# Designing a minibinder against a PRC-barrel protein

The target is a PRC-barrel domain-containing protein from a Solirubrobacterales bacterium.

Target sequence, possibly a single domain: MAAARTTQRLYGATKPGVAEARSWIGSRVTDSFGSGLGRLEDVWVDAEKGEPSWLLLREGRFGNGRHRLAPFEGATAGGGQVWLPFERDKVRSSPEIGSNEILTQALGDRLRKHYGVS

Starting binder: MKKQIKRVKAPGGFLLVFELDEEGLVMPLEVEAPEESLEEAAREITREKRRIHREHERARRAA

Modelled complex:
């Protein structure tokens, strides 16, 4: 099959589903200004809507236990990268996420308030 | 809410499409590139975001 030049909308500009969003796992994540945030570890889904709601990021070069959540809304992805519309300091000041943590309504409310999203 | 669409021609002939606002937020929307070059194009997107941010920061600090 011949490779063709194509115009591709980056994922996130057209609300991808869960399967597509999970295909981004392993991508390098950067903030609104291009600063590194680590790698995408997982995508958390809103049980009520069945849509992706949060990106679970693995911070740092060590890869051993610091996880943060960033809103799925507004993120764009493609070519092995995820671009977030938030600054690194906002992400790094969010609650650390434990390995067994689940998305409770209380945690979701804390995160939405932290990021200023609805 | 003053968002603009900006098209940037990158090395390698890629066309990068961004959404910008007055506060310096730059989000990529679209890329035109060969499918086998998408990783290279994504690197160019991140490079362009950094360039635009540095330019915005420089202008903001100039008082």
């Amino acid at each position: 099959m011949a490779a063709a030049r194509t115009t591709q909308r980056l994922y996130g500009a057209t609300k991808p589903g869960v399967a597509e969003a999970r295909s981004w796992i392993g991508s390098r994540v950067t903030d609104s200004f291009g600063s590194g945030l680590g790698r995408l570890e997982d995508v958390w889904v809103d049980a009520e809507k069945g849509e992706p709601s949060w990106l679970l990021l693995r911070e740092g070069r060590f890869g051993n236990g610091r996880h943060r959540l960033a809103p799925f809304e507004g993120a764009t992805a493609g070519g092995g990268q995820v671009w977030l519309p938030f600054e690194r300091d906002k992400v790094r000041s969010s609650p650390e996420i434990g390995s067994n943590e689940i998305l409770t309504q209380a945690l979701g409310d804390r995160l939405r308030k932290h990021y200023g999203v609805s | 809410m003053k968002k603009q669409i900006k098209r940037v021609k990158a090395p390698g002939g890629f066309l990068l499409v961004f959404e910008l606002d007055e506060e310096g937020l730059v989000m990529p929307l679209e890329v035109e590139a060969p499918e086998e070059s998408l990783e290279e194009a994504a690197r160019e997107i991140t490079r362009e975001k950094r360039r635009i941010h540095r330019e915005h920061e420089r202008a903001r600090r100039a008082a």

All structures and binding effects described here are predicted by computation, and none has been measured at the bench.

## The helix and its neighbors

With L38->E, the binder is predicted to bind the target far less avidly. L38, on the binder's helix, rests against target Q8 and G79, and the glutamate mutant has no reliable docked pose. In this arrangement, the change plausibly trades useful packing for a charge with no partner. The starting design remains the incumbent.

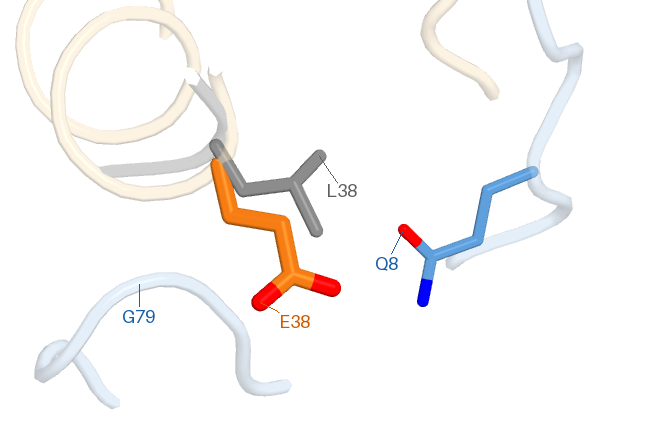
L38->E beside target Q8 and G79, with the old side chain in gray, the new one in orange and target residues in blue. Throughout, dashed lines are the polar contacts of just the one model drawn; the description keeps to bonds found in a majority of the models.

Next is K49->M, which is modelled as tighter than the incumbent. The helix lysine hydrogen-bonds to the backbone of target D31 and touches S32. Methionine gives up that bond, keeps S32 and reaches target W83, while binder A42 loses its backbone hydrogen bond to target Q81. A flexible, nonpolar side chain against the tryptophan ring seems worth more than those polar contacts. M49 is carried forward.

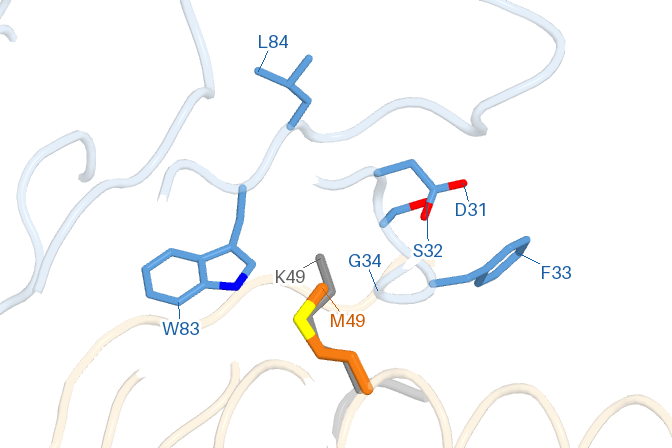
K49->M among target D31, S32, F33, G34 and W83.

For L15->K, E32->Y, L38->W and H53->I together, predicted affinity falls sharply. Binder L15 has no steady contact, but E32, L38 and H53 lie against target T7, Q8 and F33, respectively. The mutant does not dock convincingly. Two new aromatic rings might crowd the target's T7–Q8 stretch, though no single change can be blamed.

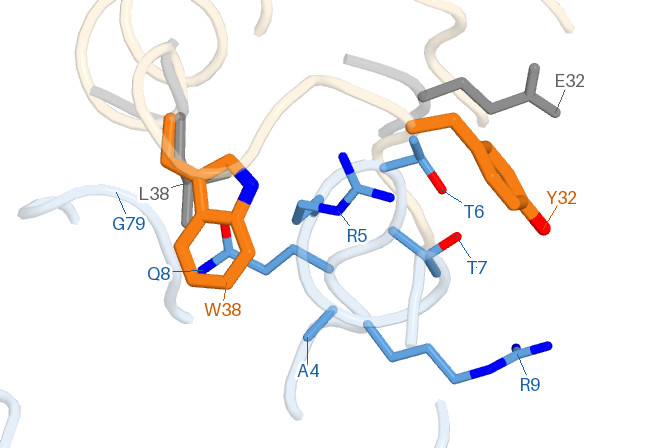
E32->Y and L38->W along target R5 to R9 and G79.

The binder bearing E23->L is predicted to engage the target much less tightly than the incumbent does. E23 sits in a binder loop with no lasting hold on the target, yet the mutant has no dependable pose. The contacts don't explain this.

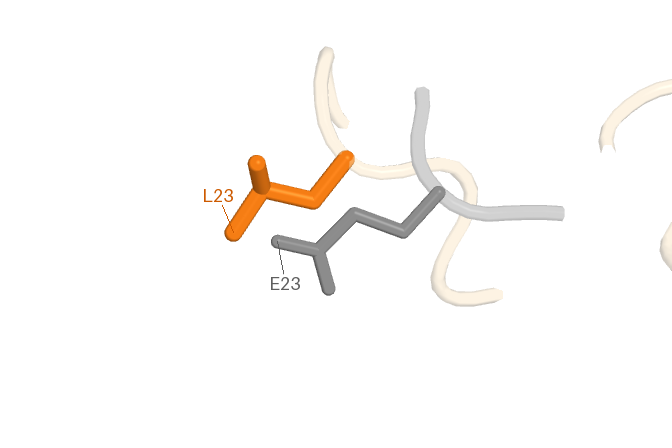
E23->L, with no target residue near enough to draw.

The mutant with F14->W, E39->Y, R50->I and H53->M is expected to bind far more weakly. Binder F14 only grazes target R5, while on the helix E39 meets target G79, R50 hydrogen-bonds to the backbone of G34, and H53 leans on F33. No clear pose emerges. Isoleucine cannot reproduce arginine's side-chain hydrogen bond, which is one possible cost among these changes.

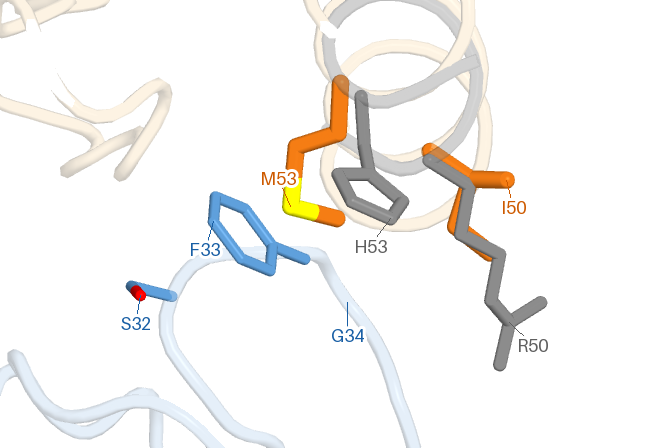
R50->I and H53->M, laid onto the earlier design's pose, near target S32, F33 and G34.

## The third strand and the target's S32–G34 loop

L25->R is predicted to be favorable for binding. On the binder's third strand, leucine contacts target S32, whereas the longer arginine spans both S32 and F33. Binder V26 gains a backbone-to-backbone hydrogen bond with target S32, and M49 now also touches target F33 and G34, although binder A33 loses its backbone bond to target T6. The gain probably comes from a closer fit around this loop, since no salt bridge appears. R25 joins the incumbent.

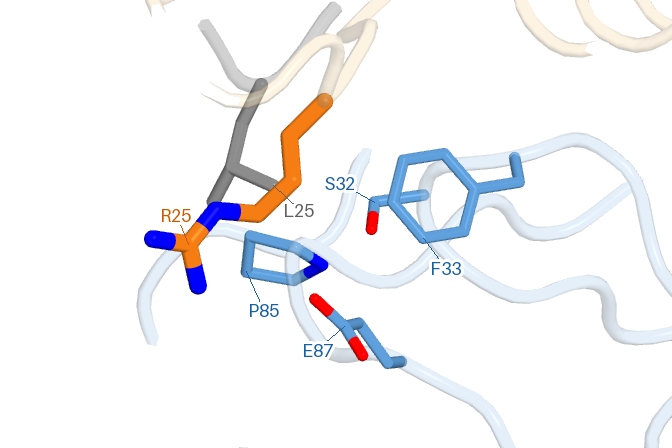
L25->R with target S32, F33, P85 and E87.

With M27->Q, P28->E, L38->A and E39->L, the binder is expected to bind much less avidly. Binder M27 covers target W83, L84 and P85, P28 sits against L10 and W83, and helix residues L38 and E39 both meet target G79. The mutant finds no credible pose. Putting polar groups on the hydrophobic W83 patch is a likely problem, but the helix changes could also contribute.

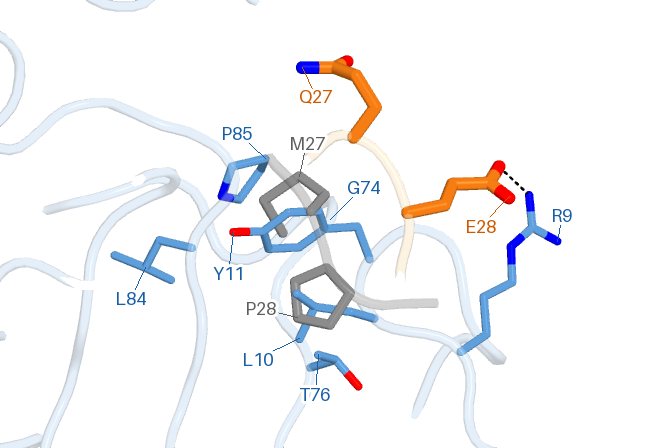
M27->Q and P28->E near target L10, Y11, T76, L84 and P85.

## Strands and loops around the target's N-terminal end

Now take L15->D, which is predicted to be about level with the incumbent. Leucine on the binder's second strand has no steady contact, while aspartate forms a salt bridge with target R5. Binder E32 also gains a backbone hydrogen bond to R5, but L38 slips off target G79 and M49 off F33. The gains and losses may simply cancel, and the change is not kept.

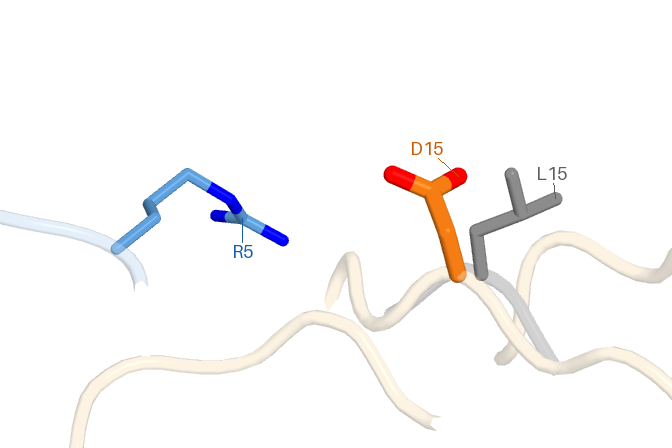
L15->D beside target R5.

For E35->Y, predicted affinity worsens. This glutamate, in the loop before the binder's helix, just brushes target Q8, and tyrosine makes only glancing contact with target A4 and T6. The ring finds nothing substantial to pack against, though such faint contacts hardly explain the drop.

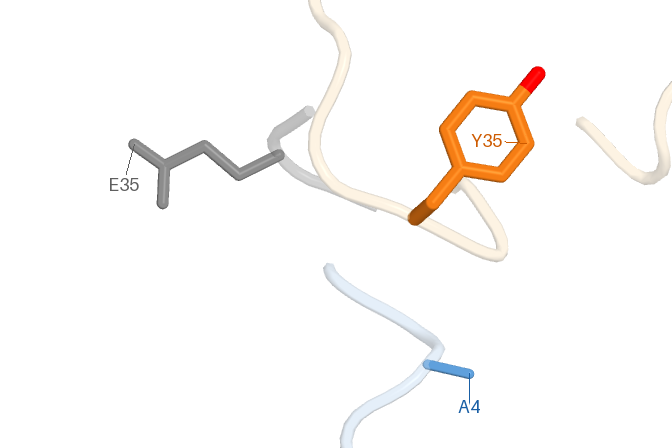
E35->Y near target A4, with the old binder laid onto the new pose.

The binder bearing E23->A is expected to engage the target about as tightly as the incumbent does. Both side chains merely skim target F33, so the glutamate appears dispensable. That makes the earlier leucine result hard to attribute to lost charge. The incumbent stays.

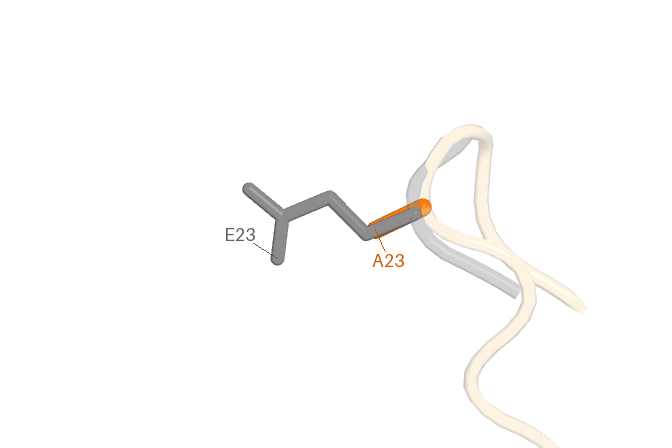
E23->A, with no target residue in drawing range.

The E35->T mutant is predicted to bind more weakly than the incumbent. A light touch on target Q8 becomes a light touch on T6. Binder E32 picks up target R5 and L38 picks up G78, but T46 on the helix loses its hydrogen bond to target Q81. That lost bond may be the cost, suggesting that this loop influences how the helix sits.

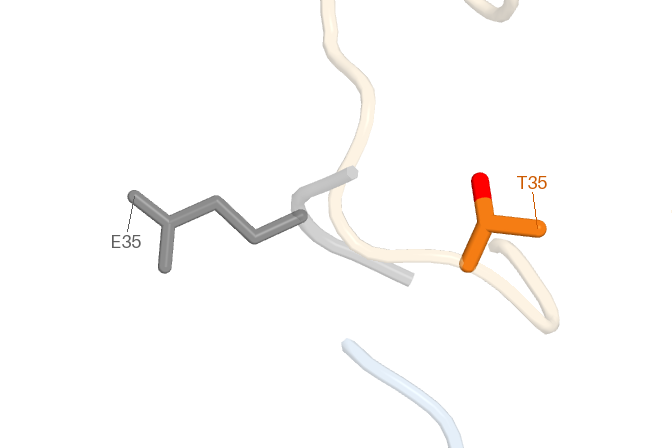
E35->T, with the old binder laid onto the new pose and no target residue close enough to show.

E32->D is computed to be neutral for binding. Glutamate on the binder's third strand only grazes target T6 and T7. The shorter aspartate packs against T7 and makes both a salt bridge and a backbone hydrogen bond with target R5. Again, pairing a charge with R5 brings no clear gain, perhaps because water competes well for an exposed arginine near the chain's end. The change is dropped.

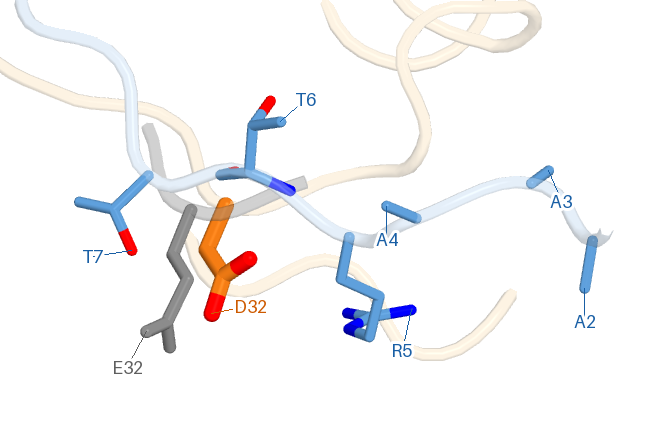
E32->D alongside target A2 to T7.

With L15->D, E23->L, E32->T and I52->L, the binder is predicted to bind more avidly. D15 again forms its salt bridge with target R5. T32, a residue well suited to strands, replaces glutamate's faint contacts by packing on target R5 and T7, with a backbone hydrogen bond to the first and a hydrogen bond to the second. L23 still only skims target F33, and helix position 52 has no steady contact before or after.

Elsewhere, binder L29 gains target Y11 and P34 gains R5, while M49 loses F33. T32 is a plausible contributor, but it is not tested alone. All four changes are carried forward, including the L23 that fared so poorly in an earlier background.

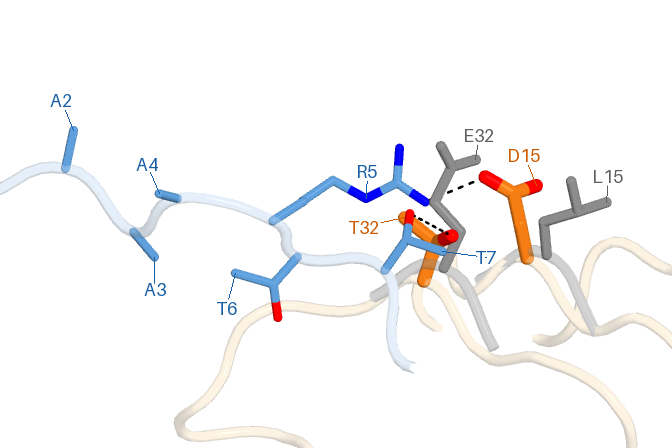
E32->T and L15->D near target A4, R5, T6 and T7.

Then there is A10->T, modelled as indistinguishable from the incumbent. Neither residue at this position on the binder's first strand makes steady contact with the target, which fits the lack of effect. A10 stays.

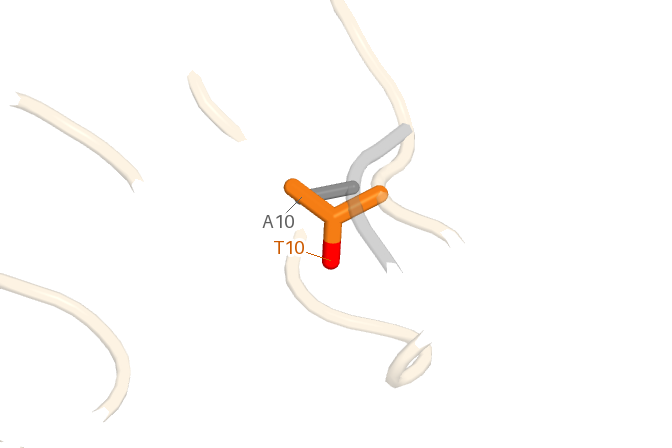
A10->T, with no target residue close enough to draw.

## The strand pairing and the start of the helix

For G12->Q, E35->P, L38->E and E48->N together, predicted affinity improves. Binder positions 12, in a loop, and 48, on the helix, have no steady contact either way. P35 packs against target T7, where glutamate only brushed A4, and its ring may stiffen the loop. Instead of resting on target Q8 and G79 as leucine did, E38 forms a salt bridge with R9, hydrogen-bonds to the backbone of G79 and still packs there.

The strand pairing also moves by one residue: binder L29 gives up its backbone bond to target L10 and pairs with Y11. Binder M27 gains packing on target W83 and L84, and P28 on Y11, while G13 and D15 lose their bonds to target R5. The shift may explain why E38, so costly alone in the starting design, is accommodated here, since it now has a positive partner. The credit belongs to the group, and this mutant becomes the incumbent.

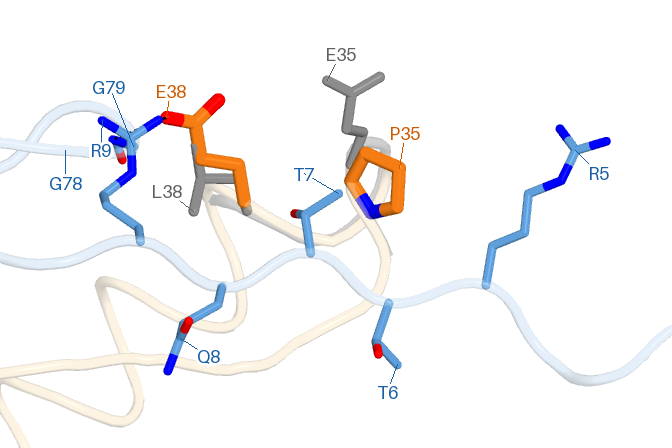
L38->E and E35->P with target T7, Q8, R9, G78 and G79.

The binder bearing R25->N, A33->P, P35->A and M49->K is predicted to engage the target far less tightly. In the incumbent, R25 lies on target S32 and F33, A33 pairs its backbone with target T7, P35 packs on T7, and M49 spans target S32, G34 and W83. The mutant has no trustworthy pose. Proline lacks the backbone NH used in strand pairing, and lysine undoes an earlier gain, so there are several suspects.

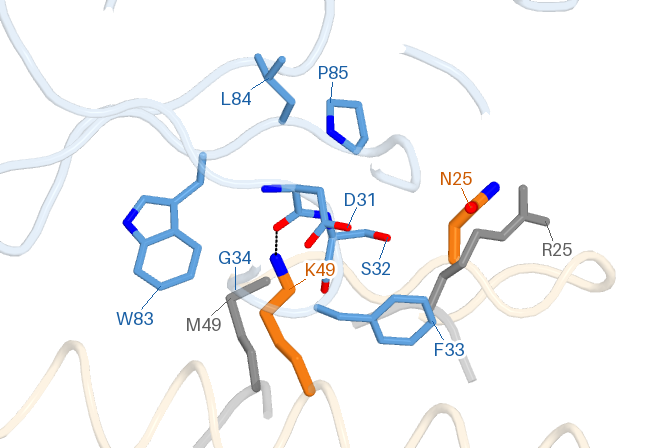
M49->K and R25->N around target S32, F33, G34 and W83.

## The first strand and the face against W83

The R7->F mutant is expected to show much weaker binding than the incumbent. Binder R7, on the first strand, makes no lasting contact with the target, yet phenylalanine leaves the complex without a convincing pose. An effect on the binder's own fold is possible, but the contacts offer no explanation.

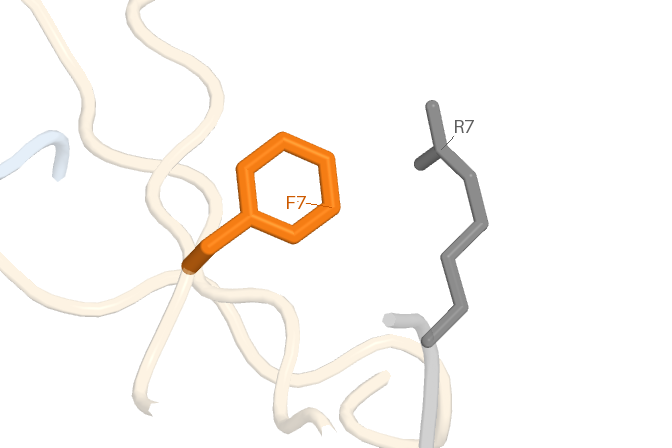
R7->F, laid onto the earlier design's pose, with no target residue near enough to show.

Combining L23->A, P28->R, E38->R and I45->E is predicted to be strongly unfavorable for binding. Binder L23 only skims target F33, but P28 and I45 both sit against target Y11 and W83, and E38 pairs with target R9. No reliable pose remains. The mutant puts charges on an aromatic patch and an arginine opposite another arginine, and either could be damaging.

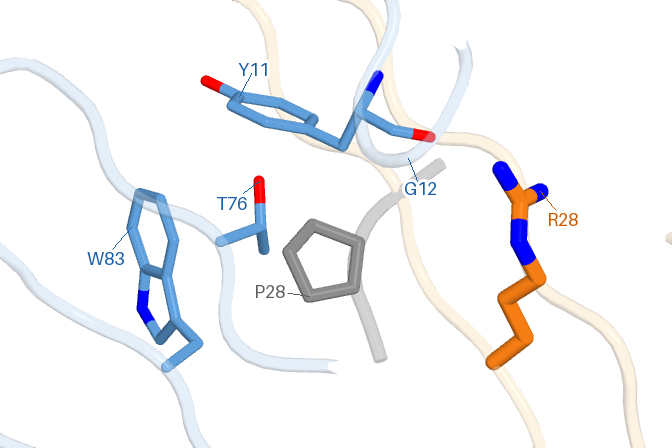
P28->R, laid onto the earlier design's pose, near target Y11, G12, T76 and W83.

With A10->T, now tried on the newer incumbent, the binder is expected to bind much as before. The position still stays clear of the interface with either side chain, and the change is not kept.

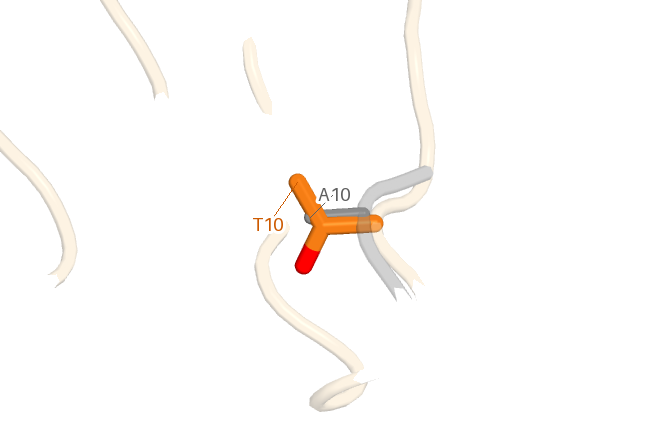
A10->T, with no target residue within drawing distance.

## What the target wants from a binder

The best design carries G12->Q, L15->D, E23->L, L25->R, E32->T, E35->P, L38->E, E48->N, K49->M and I52->L. It is predicted to bind far better than the starting design, with a confidently modelled interface.

Final binder: MKKQIKRVKAPQGFDLVFELDELGRVMPLEVTAPPESEEEAAREITRNMRRLHREHERARRAA

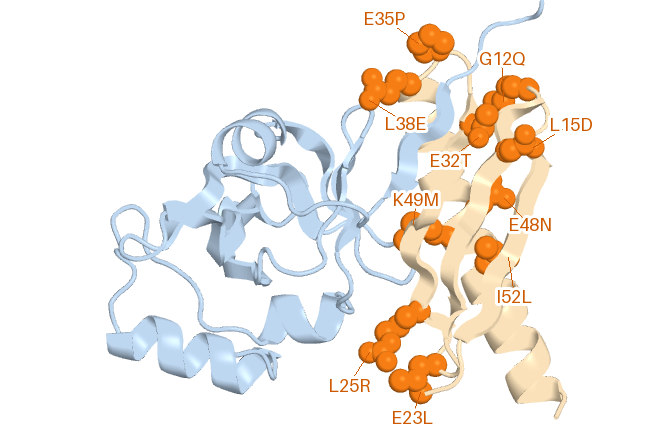
The whole final complex, with the target in pale blue, the binder in pale orange and the side chains that differ from the start as orange spheres.

The predictions favor a binder strand that pairs with the target's backbone, with binder L29, V31 and A33 opposite target Y11, R9 and T7, and binder V26 bonded to target S32. Beside that pairing, they favor nonpolar side chains around target W83, supplied by binder M27, P28, A42, I45 and M49. At target S32 and F33, they favor a long side chain such as binder R25. Only M49 and R25 show a predicted gain as single changes.

Polar groups on the binder's helix complete the modelled interface. T46 hydrogen-bonds to target Q81 and W83, R50 bonds to the backbone of target G34, and H53 rests on target F33. An acid at binder position 38 appears to suit the target when it can reach R9, as it does in the design that also has P35.

The predictions argue against tyrosine or threonine at binder position 35 and phenylalanine at position 7. On the less direct evidence of combined changes, they also discourage charges on the Y11–W83 patch, proline at position 33 and a positive residue facing target R9. Adding a salt bridge to target R5 brings no predicted gain by itself. Finally, L23 and E38 each fare poorly alone yet belong to the best design, so a change needs to be judged in the background where it will be used.